# Fitting a nanobody to the strands and helices of a PARP-type domain

How do you bury a greasy patch without stranding the polar groups around it? That is the problem posed by this site on a PARP-type domain-containing protein from Candidatus Rokubacteria bacterium, where strands bearing aromatic and aliphatic side chains lie beside helices carrying both charges. All structures and outcomes here come from a prediction model, and real binding may differ.

Target: MDTQALRILIRKKIRKKLDDGSLPHGSASTVWWSPGDGETCDACGMTITKGQLLMDGAARVGRGDWSVQFHVACFEVWNEERRTRKTA

Starting nanobody: EVQLVESGGGLVRAGGSLRLSCAASLRSDTSGNQAMGWFRQDPGKEREFVAAIQGIIGSTSYPDSVKGRFTISKDNARNAVYLQMNNLKPEDTAVYYCAVGAYFEGDNEAQLYWGQGTQVTVSS

Computed backbone of the complex, before any changes:
Amino acid sequence: MDTQALRILIRKKIRKKLDDGSLPHGSASTVWWSPGDGETCDACGMTITKGQLLMDGAARVGRGDWSVQFHVACFEVWNEERRTRKTA
Amino acid sequence: EVQLVESGGGLVRAGGSLRLSCAASLRSDTSGNQAMGWFRQDPGKEREFVAAIQGIIGSTSYPDSVKGRFTISKDNARNAVYLQMNNLKPEDTAVYYCAVGAYFEGDNEAQLYWGQGTQVTVSS
């Protein structure tokens, strides 16, 4: 599967998770970068491997923070989609 | 408002060295807990993590593929980040992108910004 097709699939998954409340709509309040070590990406559900960068952050949700861990590409798509998709 | 400009790419023989530079125009309302880094990309592939430096202390991270050959550093006064690439190999050939992850207190939001890229070509 090429990069373009993969990005389309990732976007579809993220949209569904934003719509059903499985991902936050609030902006990320922190930015932390580290090499992956087998973490599960909160957006696509796939592994963040040692050759990839883990983007670790906290999104604001009401009175607290929602910890998120993403691939770089997944963070970009989530950040785009959360801005354009309204909360119900 | 935020701009990243890469320079220093070019053609080099295997075993050679290059130093990439990235000048960042960041907003004054950043928290100072920024992440800056370098990624590289072949056409049709995802960007590959190459080096990151973050925080005021300047903690660095590298994947195994470049560890020991590449060094990231920054100049906080100039908001600049550098990538020293030594012992270059043909597989290091790619477009190299500077990236900044920054939190802006005025917007209460973290953002990821990319430069336009600089080509590095390593010939046999």
């Amino acid at each position: 599967m090429d990069t373009q097709a993969l990005r389309i699939l990732i976007r579809k998954k993220i949209r569904k998770k934003l719509d059903d409340g499985s991902l936050p709509h609030g902006s990320a309040s922190t930015v932390w970068w580290s090499p992956g070590d087998g973490e599960t990406c909160d957006a696509c559900g796939m592994t963040i491997t040692k050759g990839q960068l883990l983007m670790d952050g906290a999104a604001r949700v009401g009175r607290g923070d929602w910890s998120v861990q993403f691939h770089v590409a997944c963070f970009e798509v989530w950040n785009e989609e959360r801005r354009t998709r309204k909360t119900a | 408002e935020v701009q990243l400009v890469e320079s220093g790419g070019g053609l080099v023989r295997a075993g050679g060295s290059l130093r990439l530079s990235c000048a960042a125009s960041l907003r004054s309302d950043t928290s100072g807990n920024q992440a800056m880094g370098w990624f590289r990309q072949d056409p049709g592939k995802e960007r590959e993590f190459v080096a990151a430096i973050q925080g005021i202390i300047g903690s660095t991270s590298y994947p195994d593929s470049v560890k020991g050959r590449f060094t990231i550093s920054k100049d906080n006064a100039r908001n600049a980040v550098y990538l020293q690439m030594n012992n270059l190999k043909p597989e290091d050939t790619a477009v190299y992108y500077c990236a900044v992850g920054a939190y802006f207190e005025g917007d209460n939001e973290a953002q990821l910004y990319w430069g336009q890229g600089t080509q590095v070509t390593v010939s046999s």

Numbering runs sequentially along each chain, with no antibody scheme. Mutations are always in the binder, and each candidate is made from and compared with the current lead, initially the starting nanobody.

## Candidate 1: N108T

N108T in CDR3 reduces predicted binding. The asparagine hydrogen-bonds to target R60 and, through its backbone, to target S27, whereas threonine only grazes S27. Binder W114 also stops packing against target E76. A side chain branched so near the backbone may suit this loop poorly.

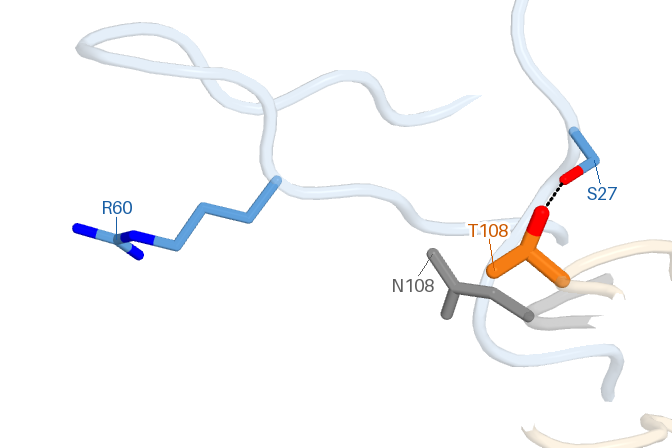
N108T near target S27 and R60, with the old side chain gray, the new one orange and target residues blue. Dashes in these pictures mark polar contacts in a single prediction; some don't hold up in repeat predictions, and the text doesn't count them.

## Candidate 2: A35M and Y103M

With A35M in CDR1 and Y103M in CDR3, the candidate ranks lower. In the lead, the alanine rests on target W33 and the tyrosine on target S29. The double mutant has no reliable placement, so neither methionine can be singled out.

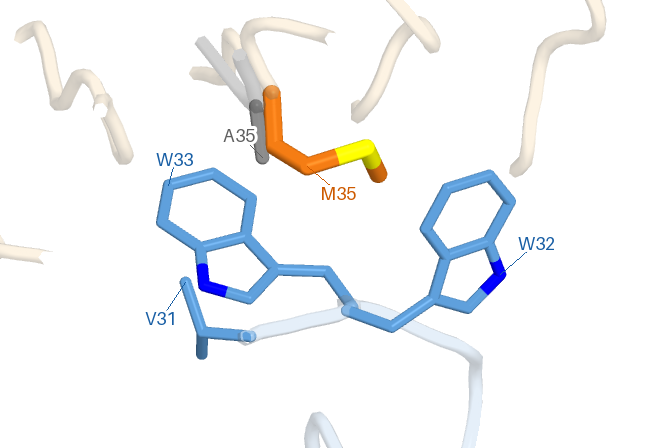
A35M beside target V31, W32 and W33.

## Candidate 3: Q111P

Q111P in CDR3 scores below the lead. The glutamine hydrogen-bonds to N79 and R83 on a target helix, and with proline the model cannot dock the nanobody confidently. Proline removes both the side-chain amide and the backbone NH, and may also distort the loop.

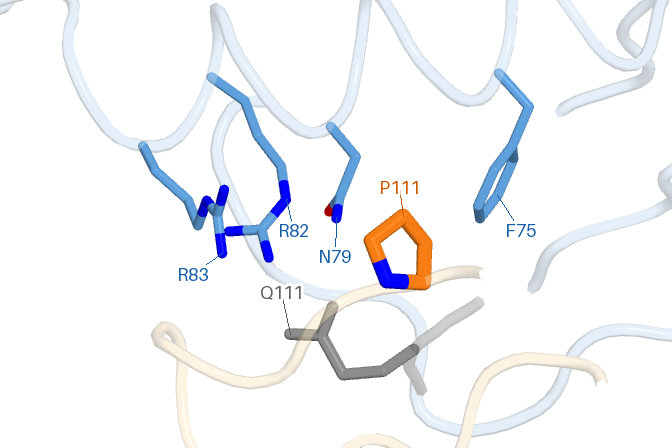
Q111P beside target F75, N79, R82 and R83.

## Candidate 4: N108R

N108R leaves predicted binding essentially unchanged. Arginine merely brushes target S27 and R60, giving up the asparagine's hydrogen bonds. Those bonds therefore look dispensable, and their loss alone cannot explain the result with threonine.

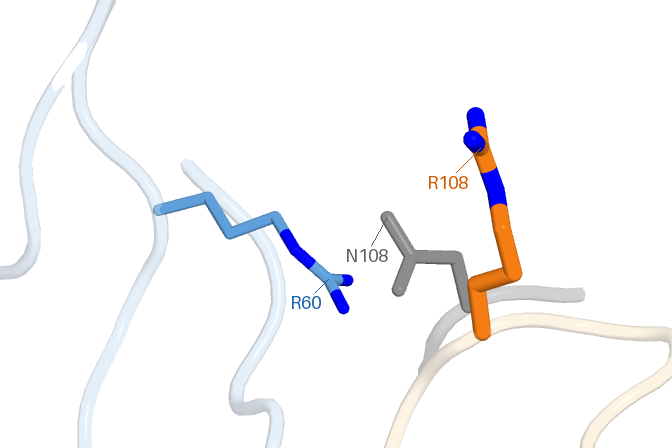
N108R near target R60.

## Candidate 5: S61I

Predicted binding improves with S61I in CDR2. Serine reaches only target P35, while isoleucine spreads over W33, S34 and P35, plausibly burying more of the strand's nonpolar surface. Nearby, binder N33 picks up target W32, and binder F39 loses target L53. This becomes the current lead.

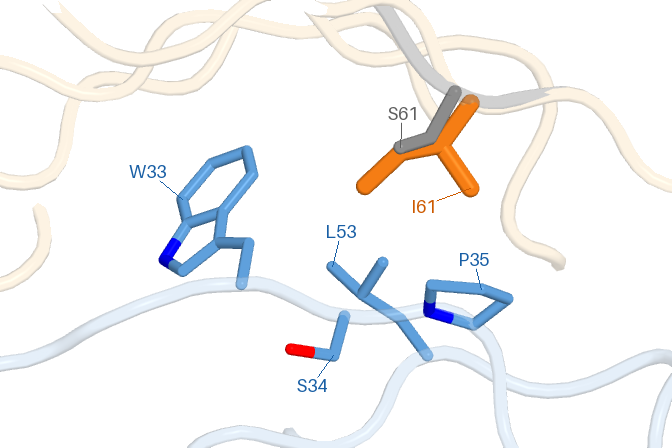
S61I with target W33, S34, P35 and L53.

## Candidate 6: N108E and L112K

The CDR3 pair N108E and L112K ranks far lower. The lead's N108 hydrogen-bonds to target S27 and R60, and its L112 sits against target W33, F75 and E76. No trustworthy complex emerges. Burying lysine among aromatic rings could be costly even with E76 nearby, though the glutamate may contribute.

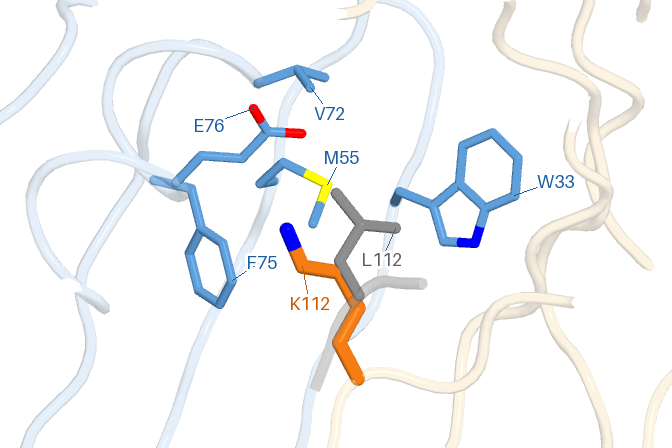
L112K among target W33, M55, V72, F75 and E76.

## Candidate 7: A99Q and N108Y

A99Q and N108Y, both in CDR3, reduce predicted binding. Glutamine packs and hydrogen-bonds with target W33, which alanine hardly reaches, but the nanobody now docks differently. Residue 108 leaves target S27 and R60 and only skims K50 and G51. A new local bond does not guarantee a better complex.

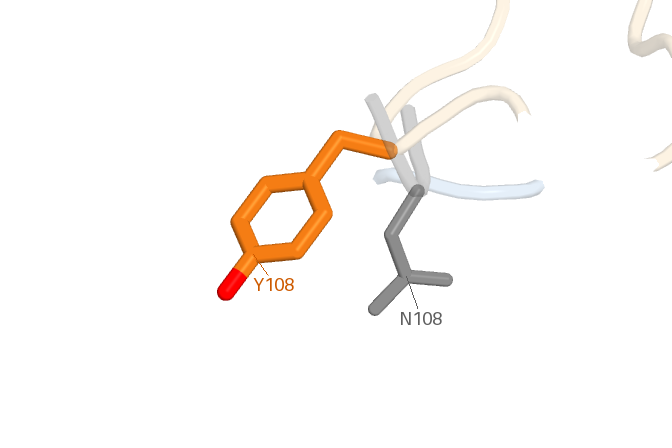
N108Y, with the old binder laid onto the new pose and no target residue close enough to draw.

## Candidate 8: Q34Y, G101L and Y103F

Combining Q34Y in CDR1 with G101L and Y103F in CDR3 scores above the lead. Glycine 101 scarcely meets target W33, whereas leucine nestles against V31, W32, W33 and M55. Phenylalanine keeps the tyrosine's contact with target S29 but drops its hydrogen bond to R60. Binder N108 now packs against R60 and loses its backbone bond to S27, while binder residue 34 has no consistent contact before or after.

Filling the hydrophobic space at 101 is the likeliest explanation, although no candidate isolates it. All three mutations carry forward.

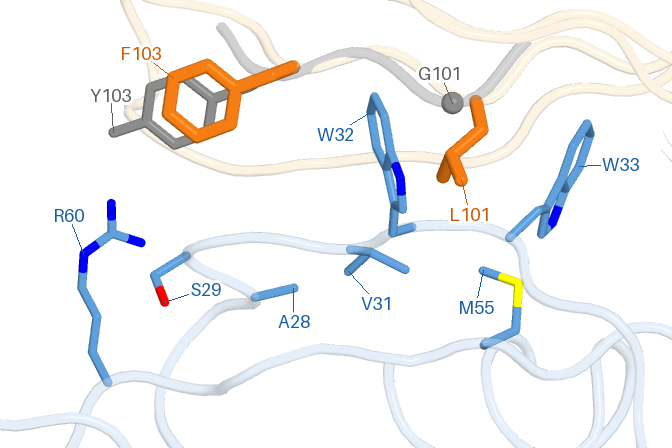
G101L and Y103F with target S29, V31, W32, W33, M55 and R60.

## Candidate 9: G55L and L112K

Predicted binding falls sharply with G55L in CDR2 and L112K. The glycine lies at the fringe of target W32, and leucine 112 contacts target W33 and E76. The mutant's placement is uncertain. Lysine is again a suspect, but replacing glycine could also strain CDR2.

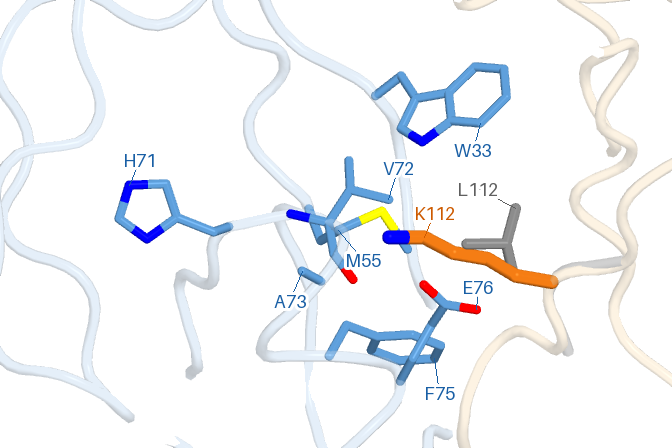
L112K, laid onto the earlier design's pose, near target W33, M55, F75 and E76.

## Candidate 10: E109R, A110I and L112K

E109R, A110I and L112K together score far below the lead. Binder E109 forms salt bridges with target R82 and R83, while binder A110 pairs backbones with target A28 and touches V31. Without a dependable pose we can only infer the causes: arginine would face like charges, isoleucine might crowd the backbone pairing, and lysine again replaces a hydrophobic contact.

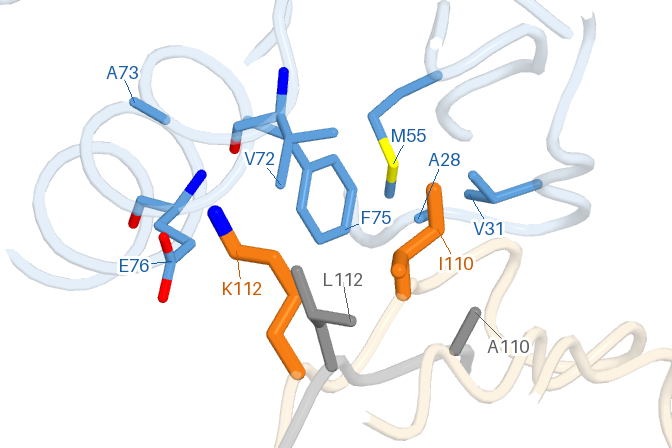
A110I and L112K, laid onto the earlier design's pose, near target A28, V31, M55, F75 and E76.

## Candidate 11: A35Q and L112I

With A35Q and L112I, the candidate ranks higher. Where alanine simply rests on target W33, glutamine packs against W32 and W33 and hydrogen-bonds to the backbone of V31 and W33. An amide suits an exposed strand edge because it can both donate and accept. At binder 112, packing shifts from target W33 and E76 to M55, F75 and E76.

The surroundings adjust too: binder F49 and P63 gain target Q52 and G51, respectively, while binder Q54 and I61 give up their tryptophan packing. Either mutation could drive the gain, and both enter the current lead.

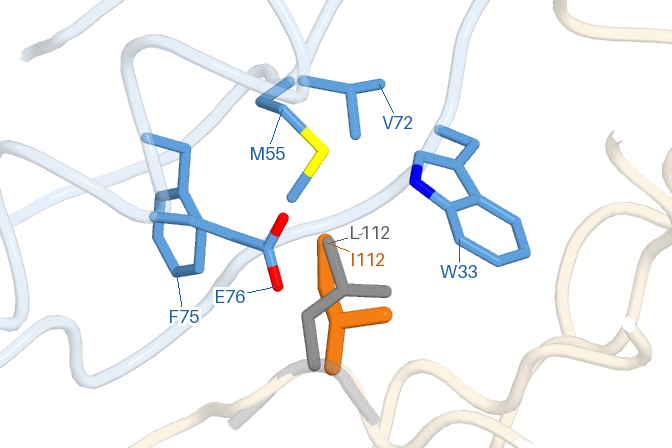
L112I among target W33, M55, V72, F75 and E76.

## Candidate 12: I61S

I61S greatly reduces predicted binding. Isoleucine now covers target S34, P35 and L53, and serine retains only P35. Binder Q54 also loses its hydrogen bond to the backbone of target W33, suggesting that the isoleucine helps seat CDR2 as well as burying surface.

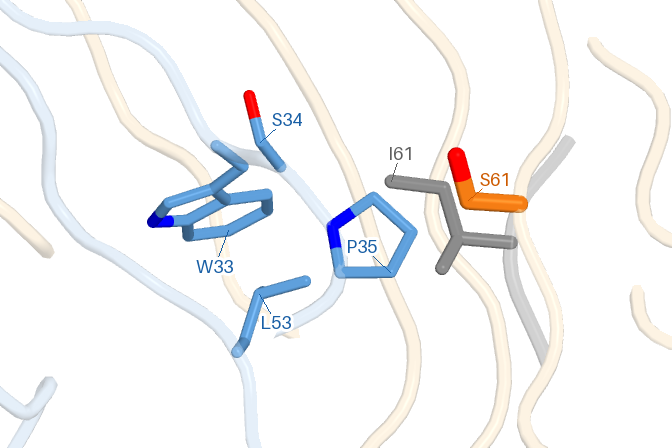
I61S with target W33, S34, P35 and L53.

## Candidate 13: N108Q

After N108Q, predicted binding is about the same, and the lead stays. The longer amide still hydrogen-bonds to target R60, and the backbone still bonds to S27. Losing the backbone bond to R60, along with binder F49's contact with target Q52, has no evident cost.

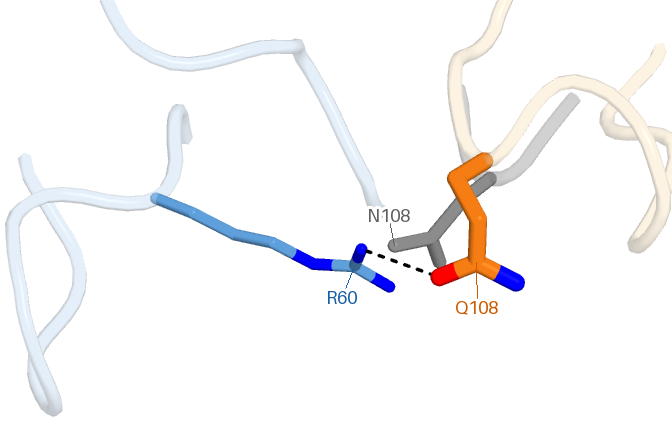
N108Q near target R60.

## Candidate 14: N33D and Q111L

N33D in CDR1 and Q111L rank level with the lead and are not adopted. Binder residue 33 makes no lasting contact in either form. Leucine gives up the hydrogen bond to target R83 and only brushes N79 and R83, while binder E109 gains contact with target S27. This hints that the earlier proline's problem was its backbone geometry.

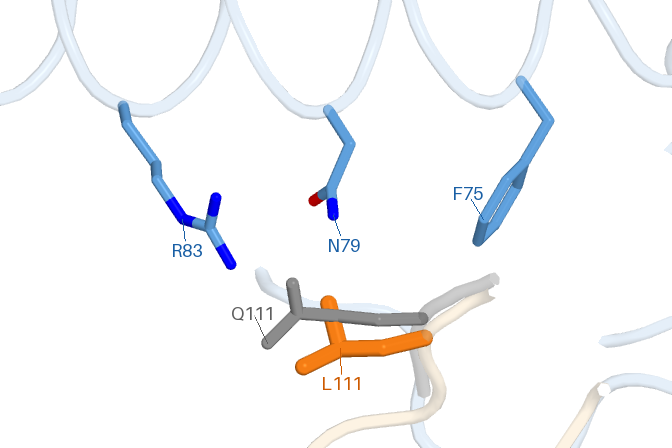
Q111L beside target F75, N79 and R83.

## Candidate 15: G37N, A99Q and L101Y

G37N in CDR1, together with A99Q and L101Y, ranks far lower. Binder G37 and A99 sit just at the edge of target W33, and L101 fits against V31, W32, W33 and M55. The model finds no convincing arrangement for the mutant. Enlarging all three may overfill the space around W33.

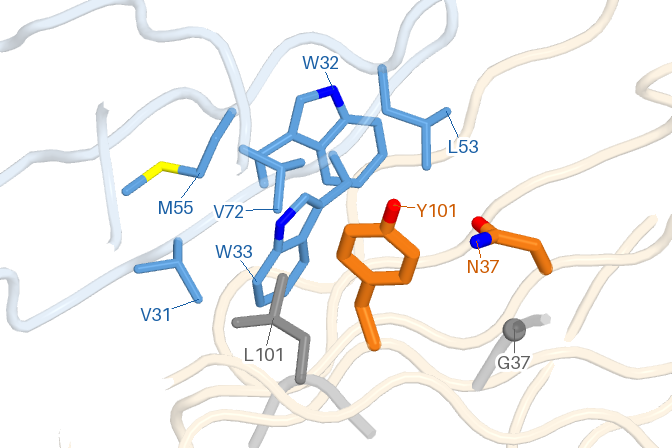
L101Y and G37N around target V31, W32, W33, L53, M55 and V72.

## Candidate 16: F103W and I112T

The candidate carrying F103W and I112T scores far below the lead. Tryptophan contacts target S29 just as phenylalanine does, but threonine only grazes target M55 and E76 and loses F75. Binder F49 and P63 also release target Q52 and G51. Weaker hydrophobic packing probably explains part of the drop.

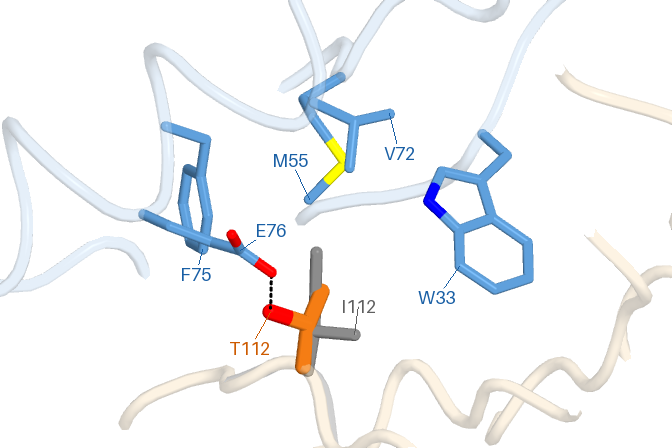
I112T among target W33, M55, V72, F75 and E76.

## Candidate 17: G37L and V100N

G37L with V100N in CDR3 cuts predicted binding steeply. Leucine trades glycine's faint contact with target W33 for an equally faint one with L53, and asparagine loses valine's slight touch on W33. Binder Q35 still hydrogen-bonds to target W33 but no longer to its backbone, and stops packing on W32, while binder F39 loses W33. The pair seems to disturb how its neighbors hold the strand.

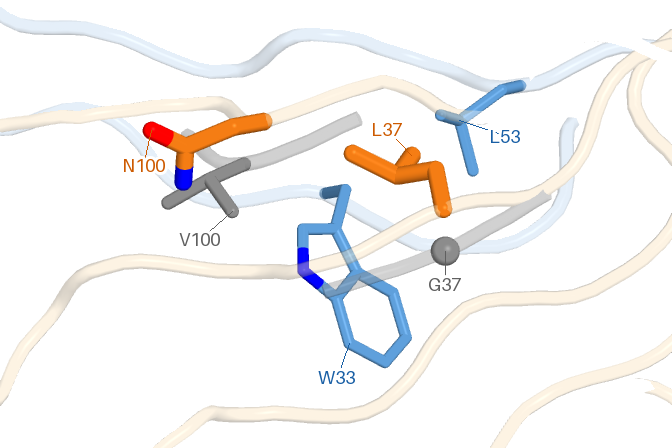
G37L and V100N near target W33 and L53.

## Candidate 18: I112T

I112T alone ranks lower. Isoleucine's packing against target M55, F75 and E76 gives way to glancing contacts with W33, M55 and E76. Threonine is also branched, but smaller and more polar, so nonpolar bulk appears to matter here. The larger drop in candidate 16 suggests that F103W adds a penalty, which its contacts do not explain.

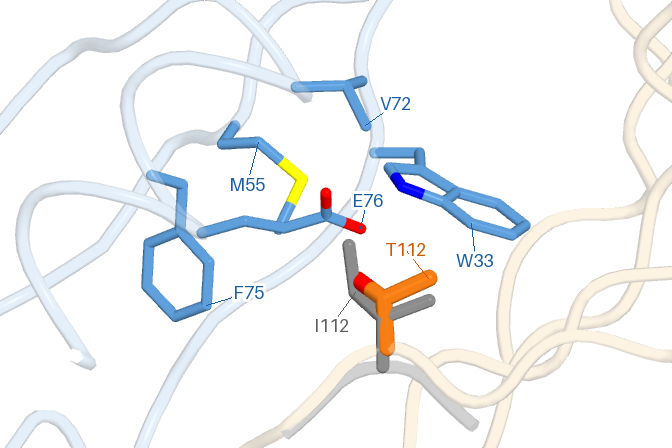
I112T with target W33, M55, V72, F75 and E76.

## The final design

Candidate 11 is the best overall. It carries Q34Y, A35Q, S61I, G101L, Y103F and L112I, ranks far higher than the starting nanobody, and has a confidently predicted interface.

Final sequence: EVQLVESGGGLVRAGGSLRLSCAASLRSDTSGNYQMGWFRQDPGKEREFVAAIQGIIGSTIYPDSVKGRFTISKDNARNAVYLQMNNLKPEDTAVYYCAVLAFFEGDNEAQIYWGQGTQVTVSS

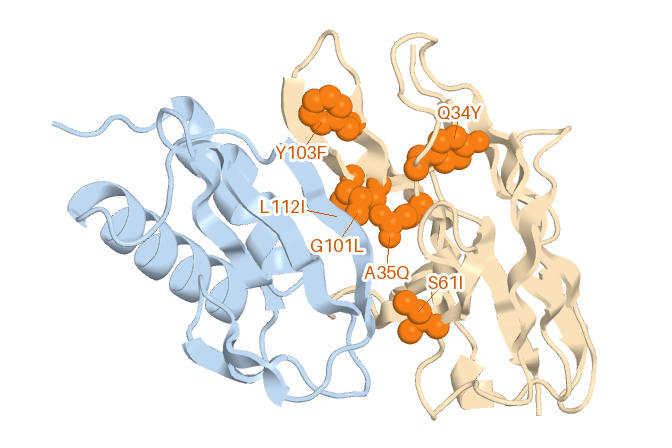
The final complex, with the target pale blue, the binder pale orange and side chains that differ from the start as orange spheres.

## What this target wants

The predictions favor aliphatic side chains over the target's nonpolar patches: isoleucine at binder 61 against S34, P35 and L53, leucine at 101 against V31, W32, W33 and M55, and isoleucine or leucine at 112 near M55 and F75. Single mutations support the choices at 61 and 112, whereas 101 is inferred from combinations.

Around that core, the favored design uses binder Q35 and Q54 to bond with the target's strand backbone, binder A110 to pair with target A28, and binder E109 to meet target R82 and R83. Framework residues F39, F49 and W114 add aromatic packing. Binder 108 tolerates asparagine, glutamine or arginine, and 111 appears to accept leucine.

The predictions disfavor serine at binder 61, threonine at 108 or 112, and proline at 111. Lysine at 112 and larger residues at 37 or 99 also look best avoided, although they appear only alongside other mutations.